The target is an MmcQ/YjbR family DNA-binding protein from Weiservirinae.

Target sequence: MSSFTANDRVAQTILDQIGVPTLMRLGAHKVTRYLDAVTFNVKLAMPGQSRGRIMLAKVTLTPADTYNVSIGYLQRKTLDWVSLTDAEGVYVDSMVEIFRRHAKLA

Starting nanobody, numbered sequentially along the chain: QVQLQESGGGLVQAGGSLRLSCAASGITETPDQEAWYRQTPGKQRERIAIILFPSFIAYVDSVKGRFTISRDDAKNTMYLQMNSLIPEDTAVYYCNLGWNRNGKSEEFWGRGTQVTVSS

Computed backbone of the complex, before any changes:
Amino acid sequence: MSSFTANDRVAQTILDQIGVPTLMRLGAHKVTRYLDAVTFNVKLAMPGQSRGRIMLAKVTLTPADTYNVSIGYLQRKTLDWVSLTDAEGVYVDSMVEIFRRHAKLA
Amino acid sequence: QVQLQESGGGLVQAGGSLRLSCAASGITETPDQEAWYRQTPGKQRERIAIILFPSFIAYVDSVKGRFTISRDDAKNTMYLQMNSLIPEDTAVYYCNLGWNRNGKSEEFWGRGTQVTVSS
Repeated sequence: MSSFTANDRVAQTILDQIGVPTLMRLGAHKVTRYLDAVTFNVKLAMPGQSRGRIMLAKVTLTPADTYNVSIGYLQRKTLDWVSLTDAEGVYVDSMVEIFRRHAKLA
Repeated sequence: QVQLQESGGGLVQAGGSLRLSCAASGITETPDQEAWYRQTPGKQRERIAIILFPSFIAYVDSVKGRFTISRDDAKNTMYLQMNSLIPEDTAVYYCNLGWNRNGKSEEFWGRGTQVTVSS
């Protein structure tokens, strides 16, 4: 990224709020920044499974200053979305705890 | 109210190309997923291409390398570029937009556009 813009500010704030140690434990990579959101890949396992898989995480800042968090993956054959986490309208502490909880299990 | 309008279907010879468009109106938030489905008579509608917000794209094997899904955010329009068409691609093609809200999915469908590939 050759320059920091308004599009990067929300995304970078979200990443800073989650924190580098948590992101590293999750294997975070392929970060993409948007005006009001950030997405990135993480490696997580579904409940009851020991083998992790690459999932897509999306965190969006809403106009109400709350966060929407989506984590899941696509099934290869059908392209069905399989959700691990889907939280809407949560505050920053809850948003961060979602990722910290997953990182403790990773 | 979200409304979807497909266009660009028609009759084409095998080996040919078509570009389908899906114009969306009434959108207030970027969808979590944007997809093309197709359906042949007597079979269930199948998802063949998807964009997961913001840019993760996937295809079923039968169209991979021949079809390309894309989006023009300024026009609120999604596209499906269909190259190297074969008779087995003959179907009604539907566009679909979806939002995931607290474990519930909300999705909207277009009316469909017929694609017919002659041998």

All structures and binding effects here are computed, and none has been measured.

The first variant swaps E to Y at position 29 in CDR1 and P to R at position 54 in CDR2. The pair is computed to be favorable. The model cannot confidently place the starting nanobody, but now binder R54 lies against target Y34 and makes a backbone hydrogen bond to it, while Y29 finds no lasting partner. Removing proline may free the loop to meet this target strand, though neither swap is tested alone. Both stay in the reference, meaning the best design so far.

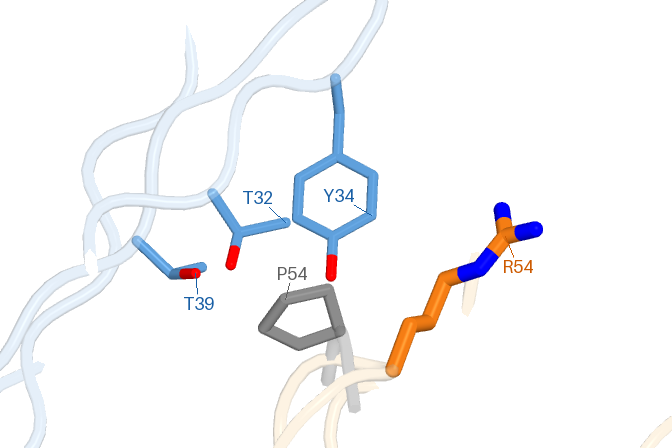
P to R at position 54 near target T32, Y34 and T39, with the old side chain gray, the new one orange and target residues blue. Only one of the repeated predictions is pictured each time, with dashes for its possible hydrogen bonds; the discussion ignores those that don't recur across predictions.

Next come N to T at position 100 and R to K at position 101, both in CDR3. Predicted affinity rises. Binder N100 only grazed target S70 and W81, whereas T100 rests against W81, perhaps helped by its methyl group. K101, like the arginine before it, stays at the fringe near target E88. The credit cannot be divided, and both swaps join the reference.

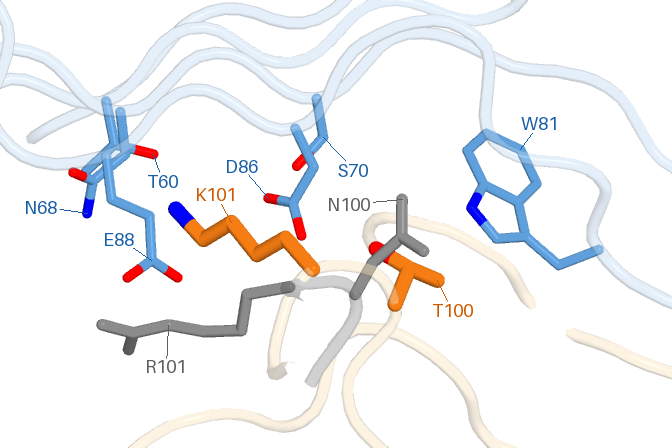
N to T at position 100 and R to K at position 101, with target S70, W81, D86 and E88.

Swapping I to P at position 50 in CDR2 makes the nanobody much less likely to bind, by the model. Binder I50 sat against target L74 and L79, and with proline there is no reliable pose. Proline gives up hydrophobic reach and a backbone NH, so it probably disturbs the binder's strand as well. I50 stays.

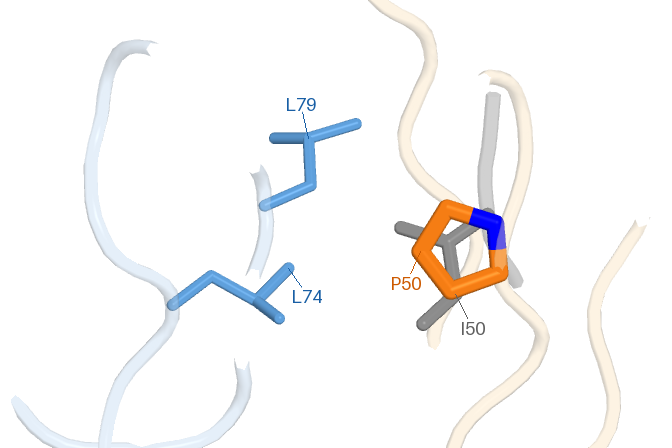
I to P at position 50, with target L74 and L79.

L to W at position 52 in CDR2 is expected to hurt badly. Binder L52 nestles among target L56, L74 and W81, and the tryptophan variant cannot be docked with confidence. The indole is likely too big for this hydrophobic patch, and the reference keeps leucine.

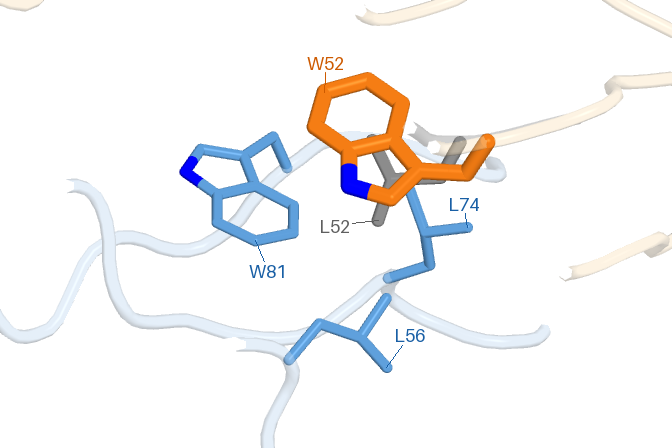
L to W at position 52, with target L56, L74 and W81.

With F to W at position 56, also in CDR2, predicted affinity falls. Binder F56 lay on target L56 and L74. The tryptophan spreads over target I54, M55, L56 and Y73 but leaves L74. Touching more surface brings no benefit, which suggests that bulk is awkward here, and the swap is dropped.

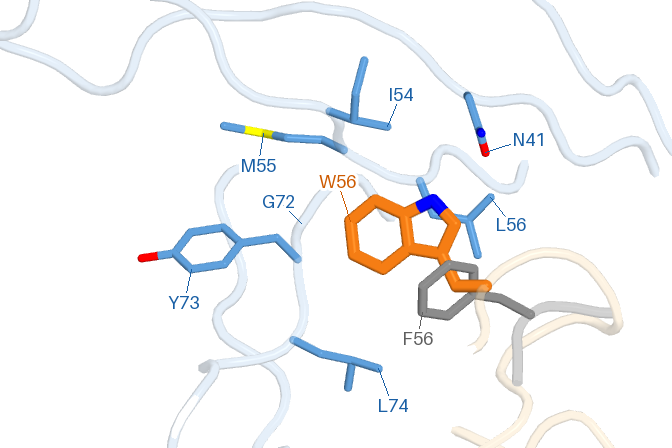
F to W at position 56, with target I54, M55, L56, Y73 and L74.

D to E at position 32 in CDR1 is expected to help. The salt bridge to target K58 survives, and the longer side chain also packs against K58 and Y34. The pose shifts: binder T30 settles on target Y34, the backbone hydrogen bond from binder F53 moves from Y34 to target T32, and binder P31 forms one to Y34. Meanwhile F53 lets go of target W81, and binder R54 stops packing on Y34. The extra methylene plausibly preserves the charge pair while letting CDR1 sit better against the strand. E32 enters the reference.

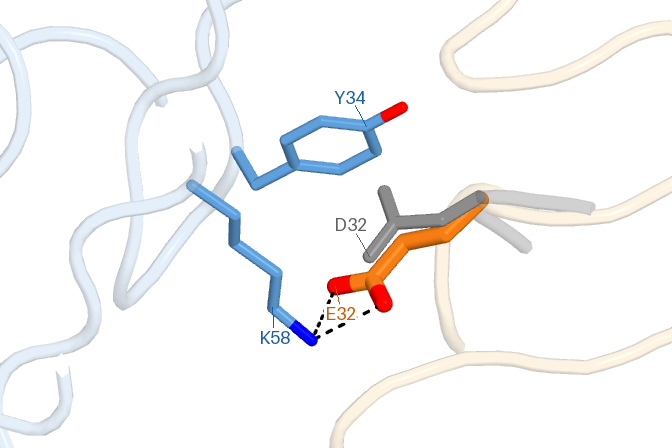
D to E at position 32, with target Y34 and K58 and the old binder laid onto the new pose.

The next variant combines Y to W at position 59 in CDR2 with T to H at position 100. It is computed to be unfavorable. In the current pose binder T100 hydrogen bonds to target K58, and histidine does the same. Binder W59 skims target R76 and L79 just as tyrosine did. The contacts do not explain the loss, and neither swap is kept.

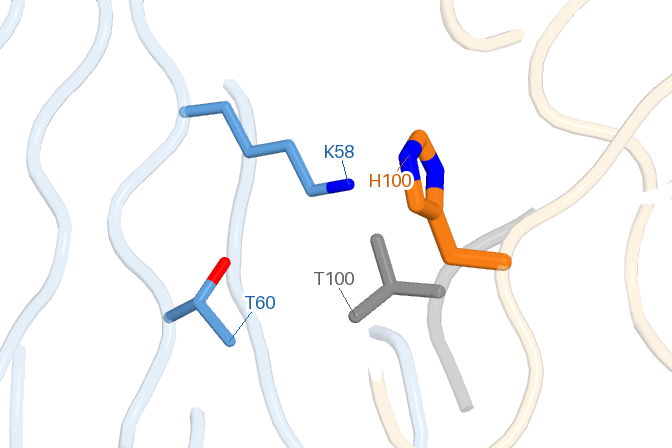
T to H at position 100, with target K58 and T60.

L to A at position 52 together with T to D at position 100 sends predicted affinity sharply down. Of the hydrophobic patch that leucine filled, binder A52 only brushes target L74. Binder D100 loses the hydrogen bond to target K58 and sits near target E88, a like charge. The pose moves and CDR1 comes away from target Y34, although binder I50 and F53 pick up target L79 and W81. Either swap could be responsible, and both are discarded.

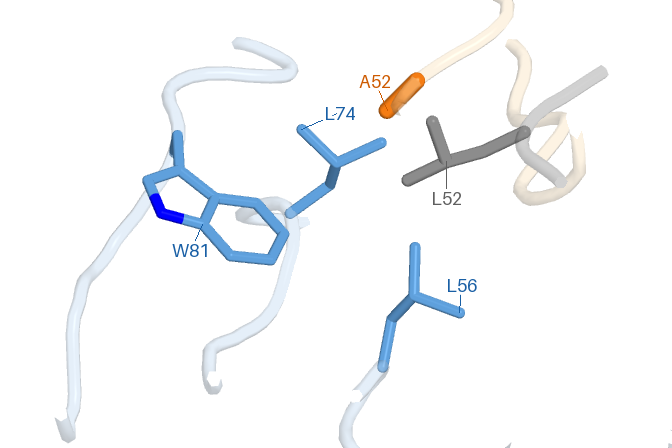
L to A at position 52, with target L56, L74 and W81.

N to G at position 102 in CDR3 leaves predicted binding about the same. Binder N102 has only a glancing contact with target D36 and P63, and glycine has no steady one. This side chain seems to contribute little, and the reference is unchanged.

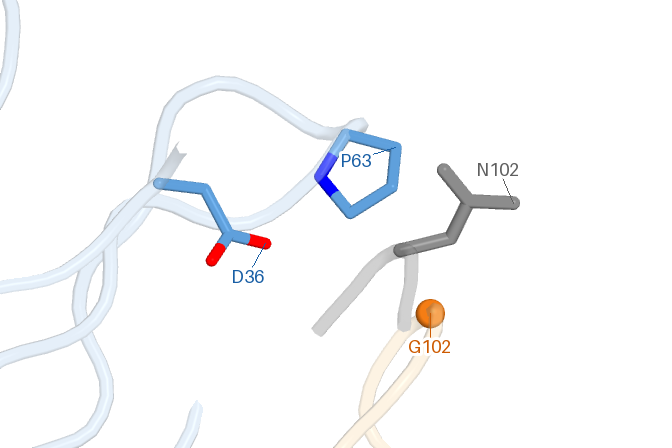
N to G at position 102, with target D36 and P63.

Two CDR2 swaps follow, S to G at position 55 and A to L at position 58. By the model, this variant is far less likely to bind. Binder G55 remains loosely next to target K30, and binder L58 presses on target L74 and L79, which alanine hardly reached. That looks like a gain, so the contacts alone do not account for the result. Leucine may crowd the interface, or glycine may loosen the loop. Neither carries forward.

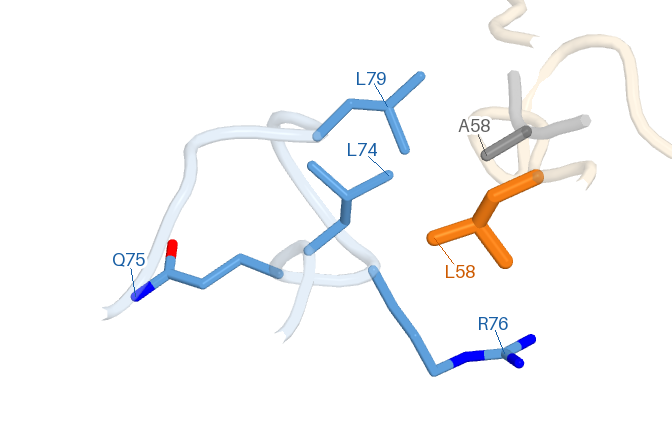
A to L at position 58, with target L74, Q75, R76 and L79.

Y to V at position 59 is expected to hurt. Both side chains make only faint contact with target R76 and L79, and binder I50 even gains packing on L79. The interface offers no clear reason, though tyrosine may support the nanobody's own structure. Y59 stays.

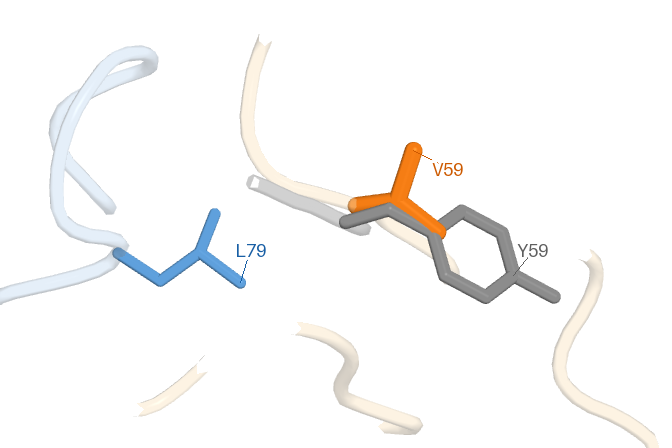
Y to V at position 59, with target L79.

A to F at position 58, paired with N to L at position 102, is computed to be strongly unfavorable. The light contacts of binder A58 with target L74 and L79, and of N102 with target D36 and P63, give way to a complex the model cannot settle. A ring may not fit where alanine sat, but the leucine cannot be excluded as a cause. Both are dropped.

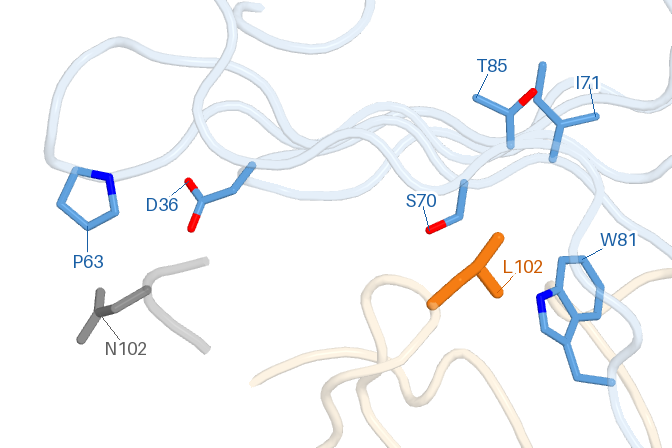
N to L at position 102, with target D36 and P63 and the variant laid onto the earlier design's pose.

L to W at position 52 is tried again, now with E32 in the binder. Predicted affinity falls steeply. Leucine's packing on target L56, L74 and W81 is again replaced by an uncertain pose, so the shift at the interface has apparently made no room for tryptophan. L52 remains.

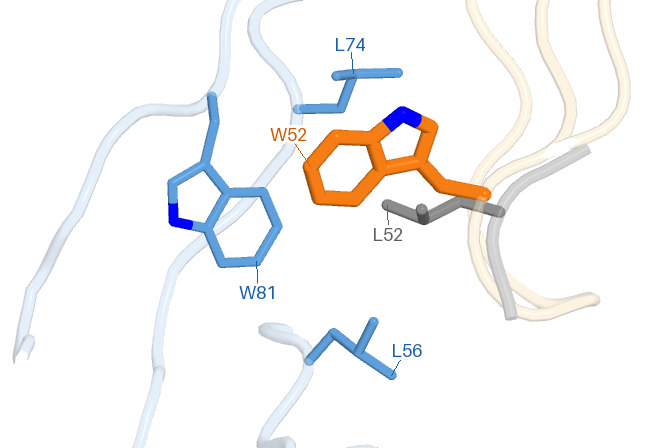
L to W at position 52, shown with target L56, L74 and W81.

With F to T at position 56, the nanobody is more likely to bind, by the model. Binder T56 gives up phenylalanine's packing on target L56 and L74 and only brushes target N41 and L56. Lost contact does not itself explain a gain, but since tryptophan did worse than phenylalanine, a smaller residue may let the rest of CDR2 seat more comfortably. T56 becomes part of the reference.

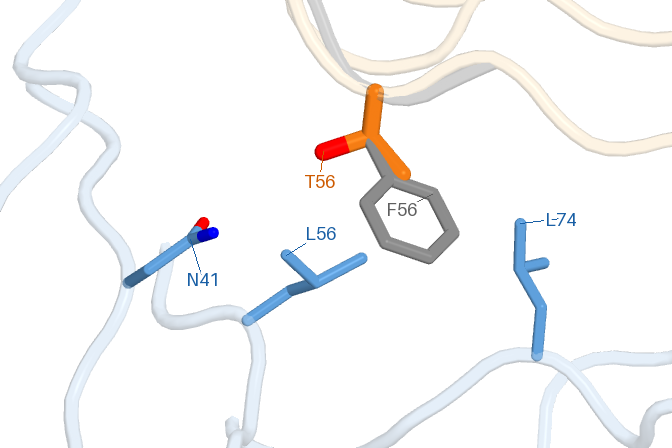
F to T at position 56, with target N41, L56 and L74.

T to D at position 30 in CDR1 is expected to hurt a great deal. Binder T30 lay against target Y34, while aspartate holds on to nothing. The pose shifts, binder E32 loses its packing on target Y34 and K58, and binder F53 loses its backbone hydrogen bond to target T32. New contacts from binder I50 and F53 to target L79 and W81 do not compensate. A carboxylate is probably a poor substitute for threonine against an aromatic ring, so T30 stays.

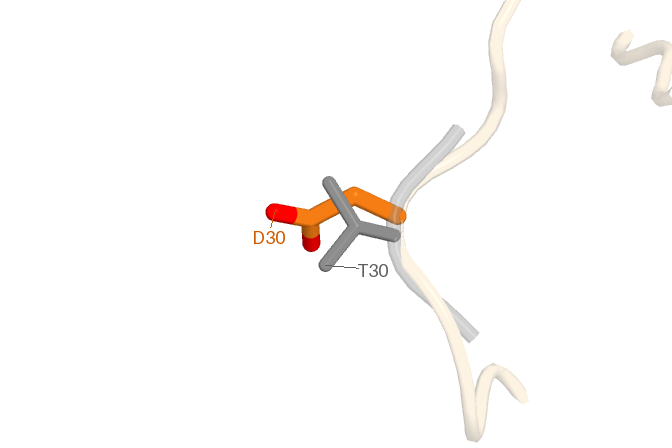
T to D at position 30, with the old binder laid onto the new pose and no target residue near enough to draw.

Combining T to D at position 30 with N to G at position 102 also lowers predicted affinity sharply. Binder D30 again misses target Y34, G102 grazes target E88, and binder I50 gains target L74. The glycine was neutral earlier and the aspartate damaging alone, so position 30 is the likely cause. The reference holds.

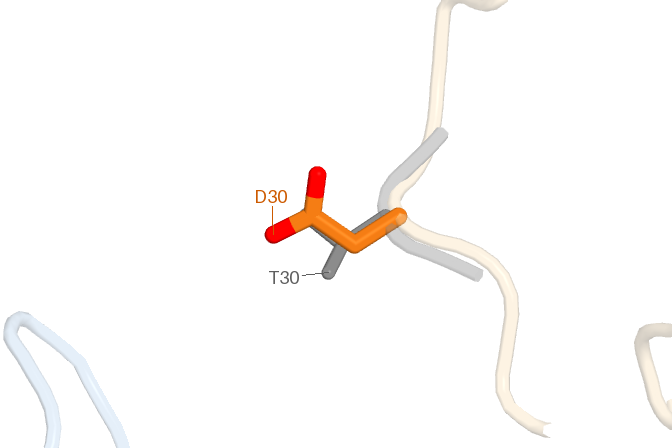
T to D at position 30, the old binder overlaid on the new pose, with no target residue in drawing range.

A to Q at position 58 with K to L at position 101 is computed to be unfavorable. Binder Q58 and I50 both pack on target L74, but binder T100 loses its hydrogen bond to target K58. Position 101 has no stable target contact with either residue. The lost bond may matter, though it cannot be pinned on one swap, and neither is kept.

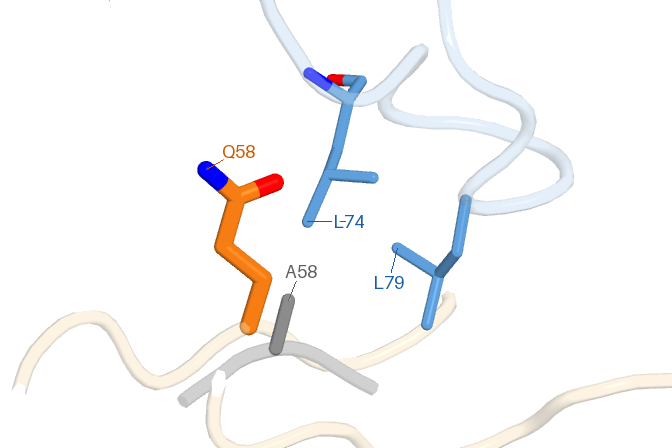
A to Q at position 58, with target L74 and L79.

T to D at position 30 plus L to T at position 52 makes binding much less likely, by the model. Binder D30 leaves target Y34, and T52 still reaches target L56 and W81 but not L74. In the shifted pose, binder I50 and F53 gain hydrophobic contacts, while E32 loses Y34 and its salt bridge to target K58, and F53 loses its bond to target T32. D30 is harmful enough alone that the cost of T52 is unclear. Both are set aside.

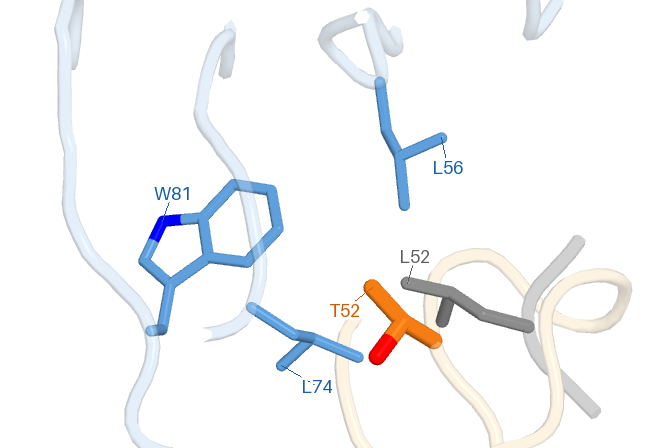
L to T at position 52, with target L56, L74 and W81.

N to G at position 102, retried by itself with T56 in the binder, makes no real difference to predicted affinity. Glycine this time keeps the same faint contact with target D36 and P63 as asparagine, consistent with a peripheral position. N102 stays.

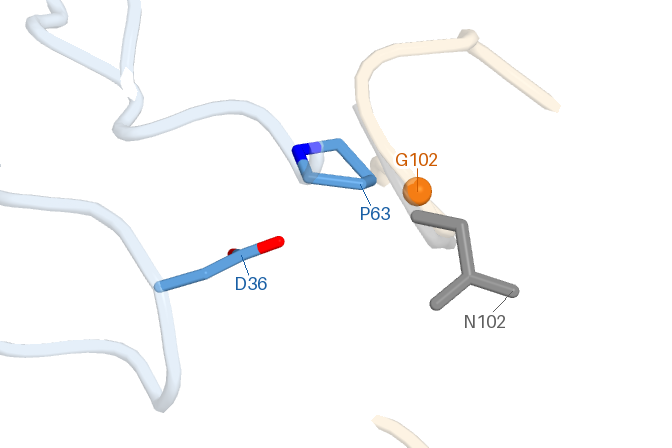
N to G at position 102, shown with target D36 and P63.

The best design overall is the reference carrying Y29, E32, R54, T56, T100 and K101. It has a confidently modelled interface and is predicted to be far more likely to bind than the start.

Final sequence: QVQLQESGGGLVQAGGSLRLSCAASGITYTPEQEAWYRQTPGKQRERIAIILFRSTIAYVDSVKGRFTISRDDAKNTMYLQMNSLIPEDTAVYYCNLGWTKNGKSEEFWGRGTQVTVSS

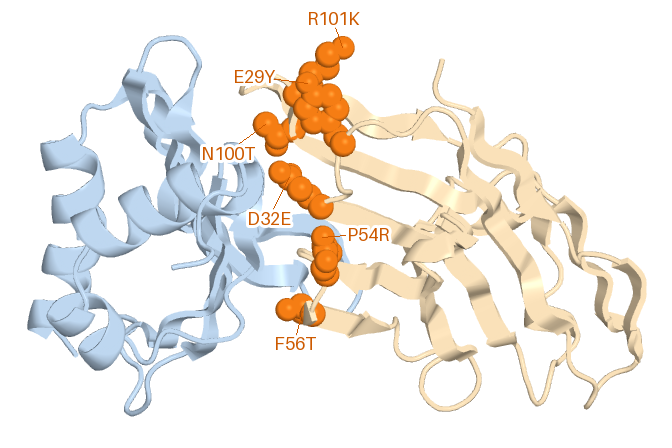
The whole final complex, with the target pale blue, the binder pale orange and side chains that differ from the start as orange spheres.

The predictions favor a binder that holds the target strand at T32 and Y34. Binder T30, E32 and R54 pack around Y34, and P31 and F53 supply backbone hydrogen bonds. Target K58 is best met by glutamate at binder position 32, with a hydrogen bond from T100 and packing from F53, which also covers target T39 and L56. The hydrophobic patch of target L56, L74 and W81 suits a medium aliphatic side chain, leucine at binder position 52. At the edges, binder S55 rests on target K30, and framework R47 and V60 meet target L79, though R47 and V60 are never varied.

The model also prefers threonine over an aromatic ring at binder position 56 and tyrosine at 59, and it is indifferent between asparagine and glycine at 102. It disfavors aspartate at 30, proline at 50 and tryptophan at 52. Every variant that enlarges A58 does worse too, although always alongside a second swap. Against this target, the predictions reward a good fit at Y34, K58 and the hydrophobic patch more than added bulk.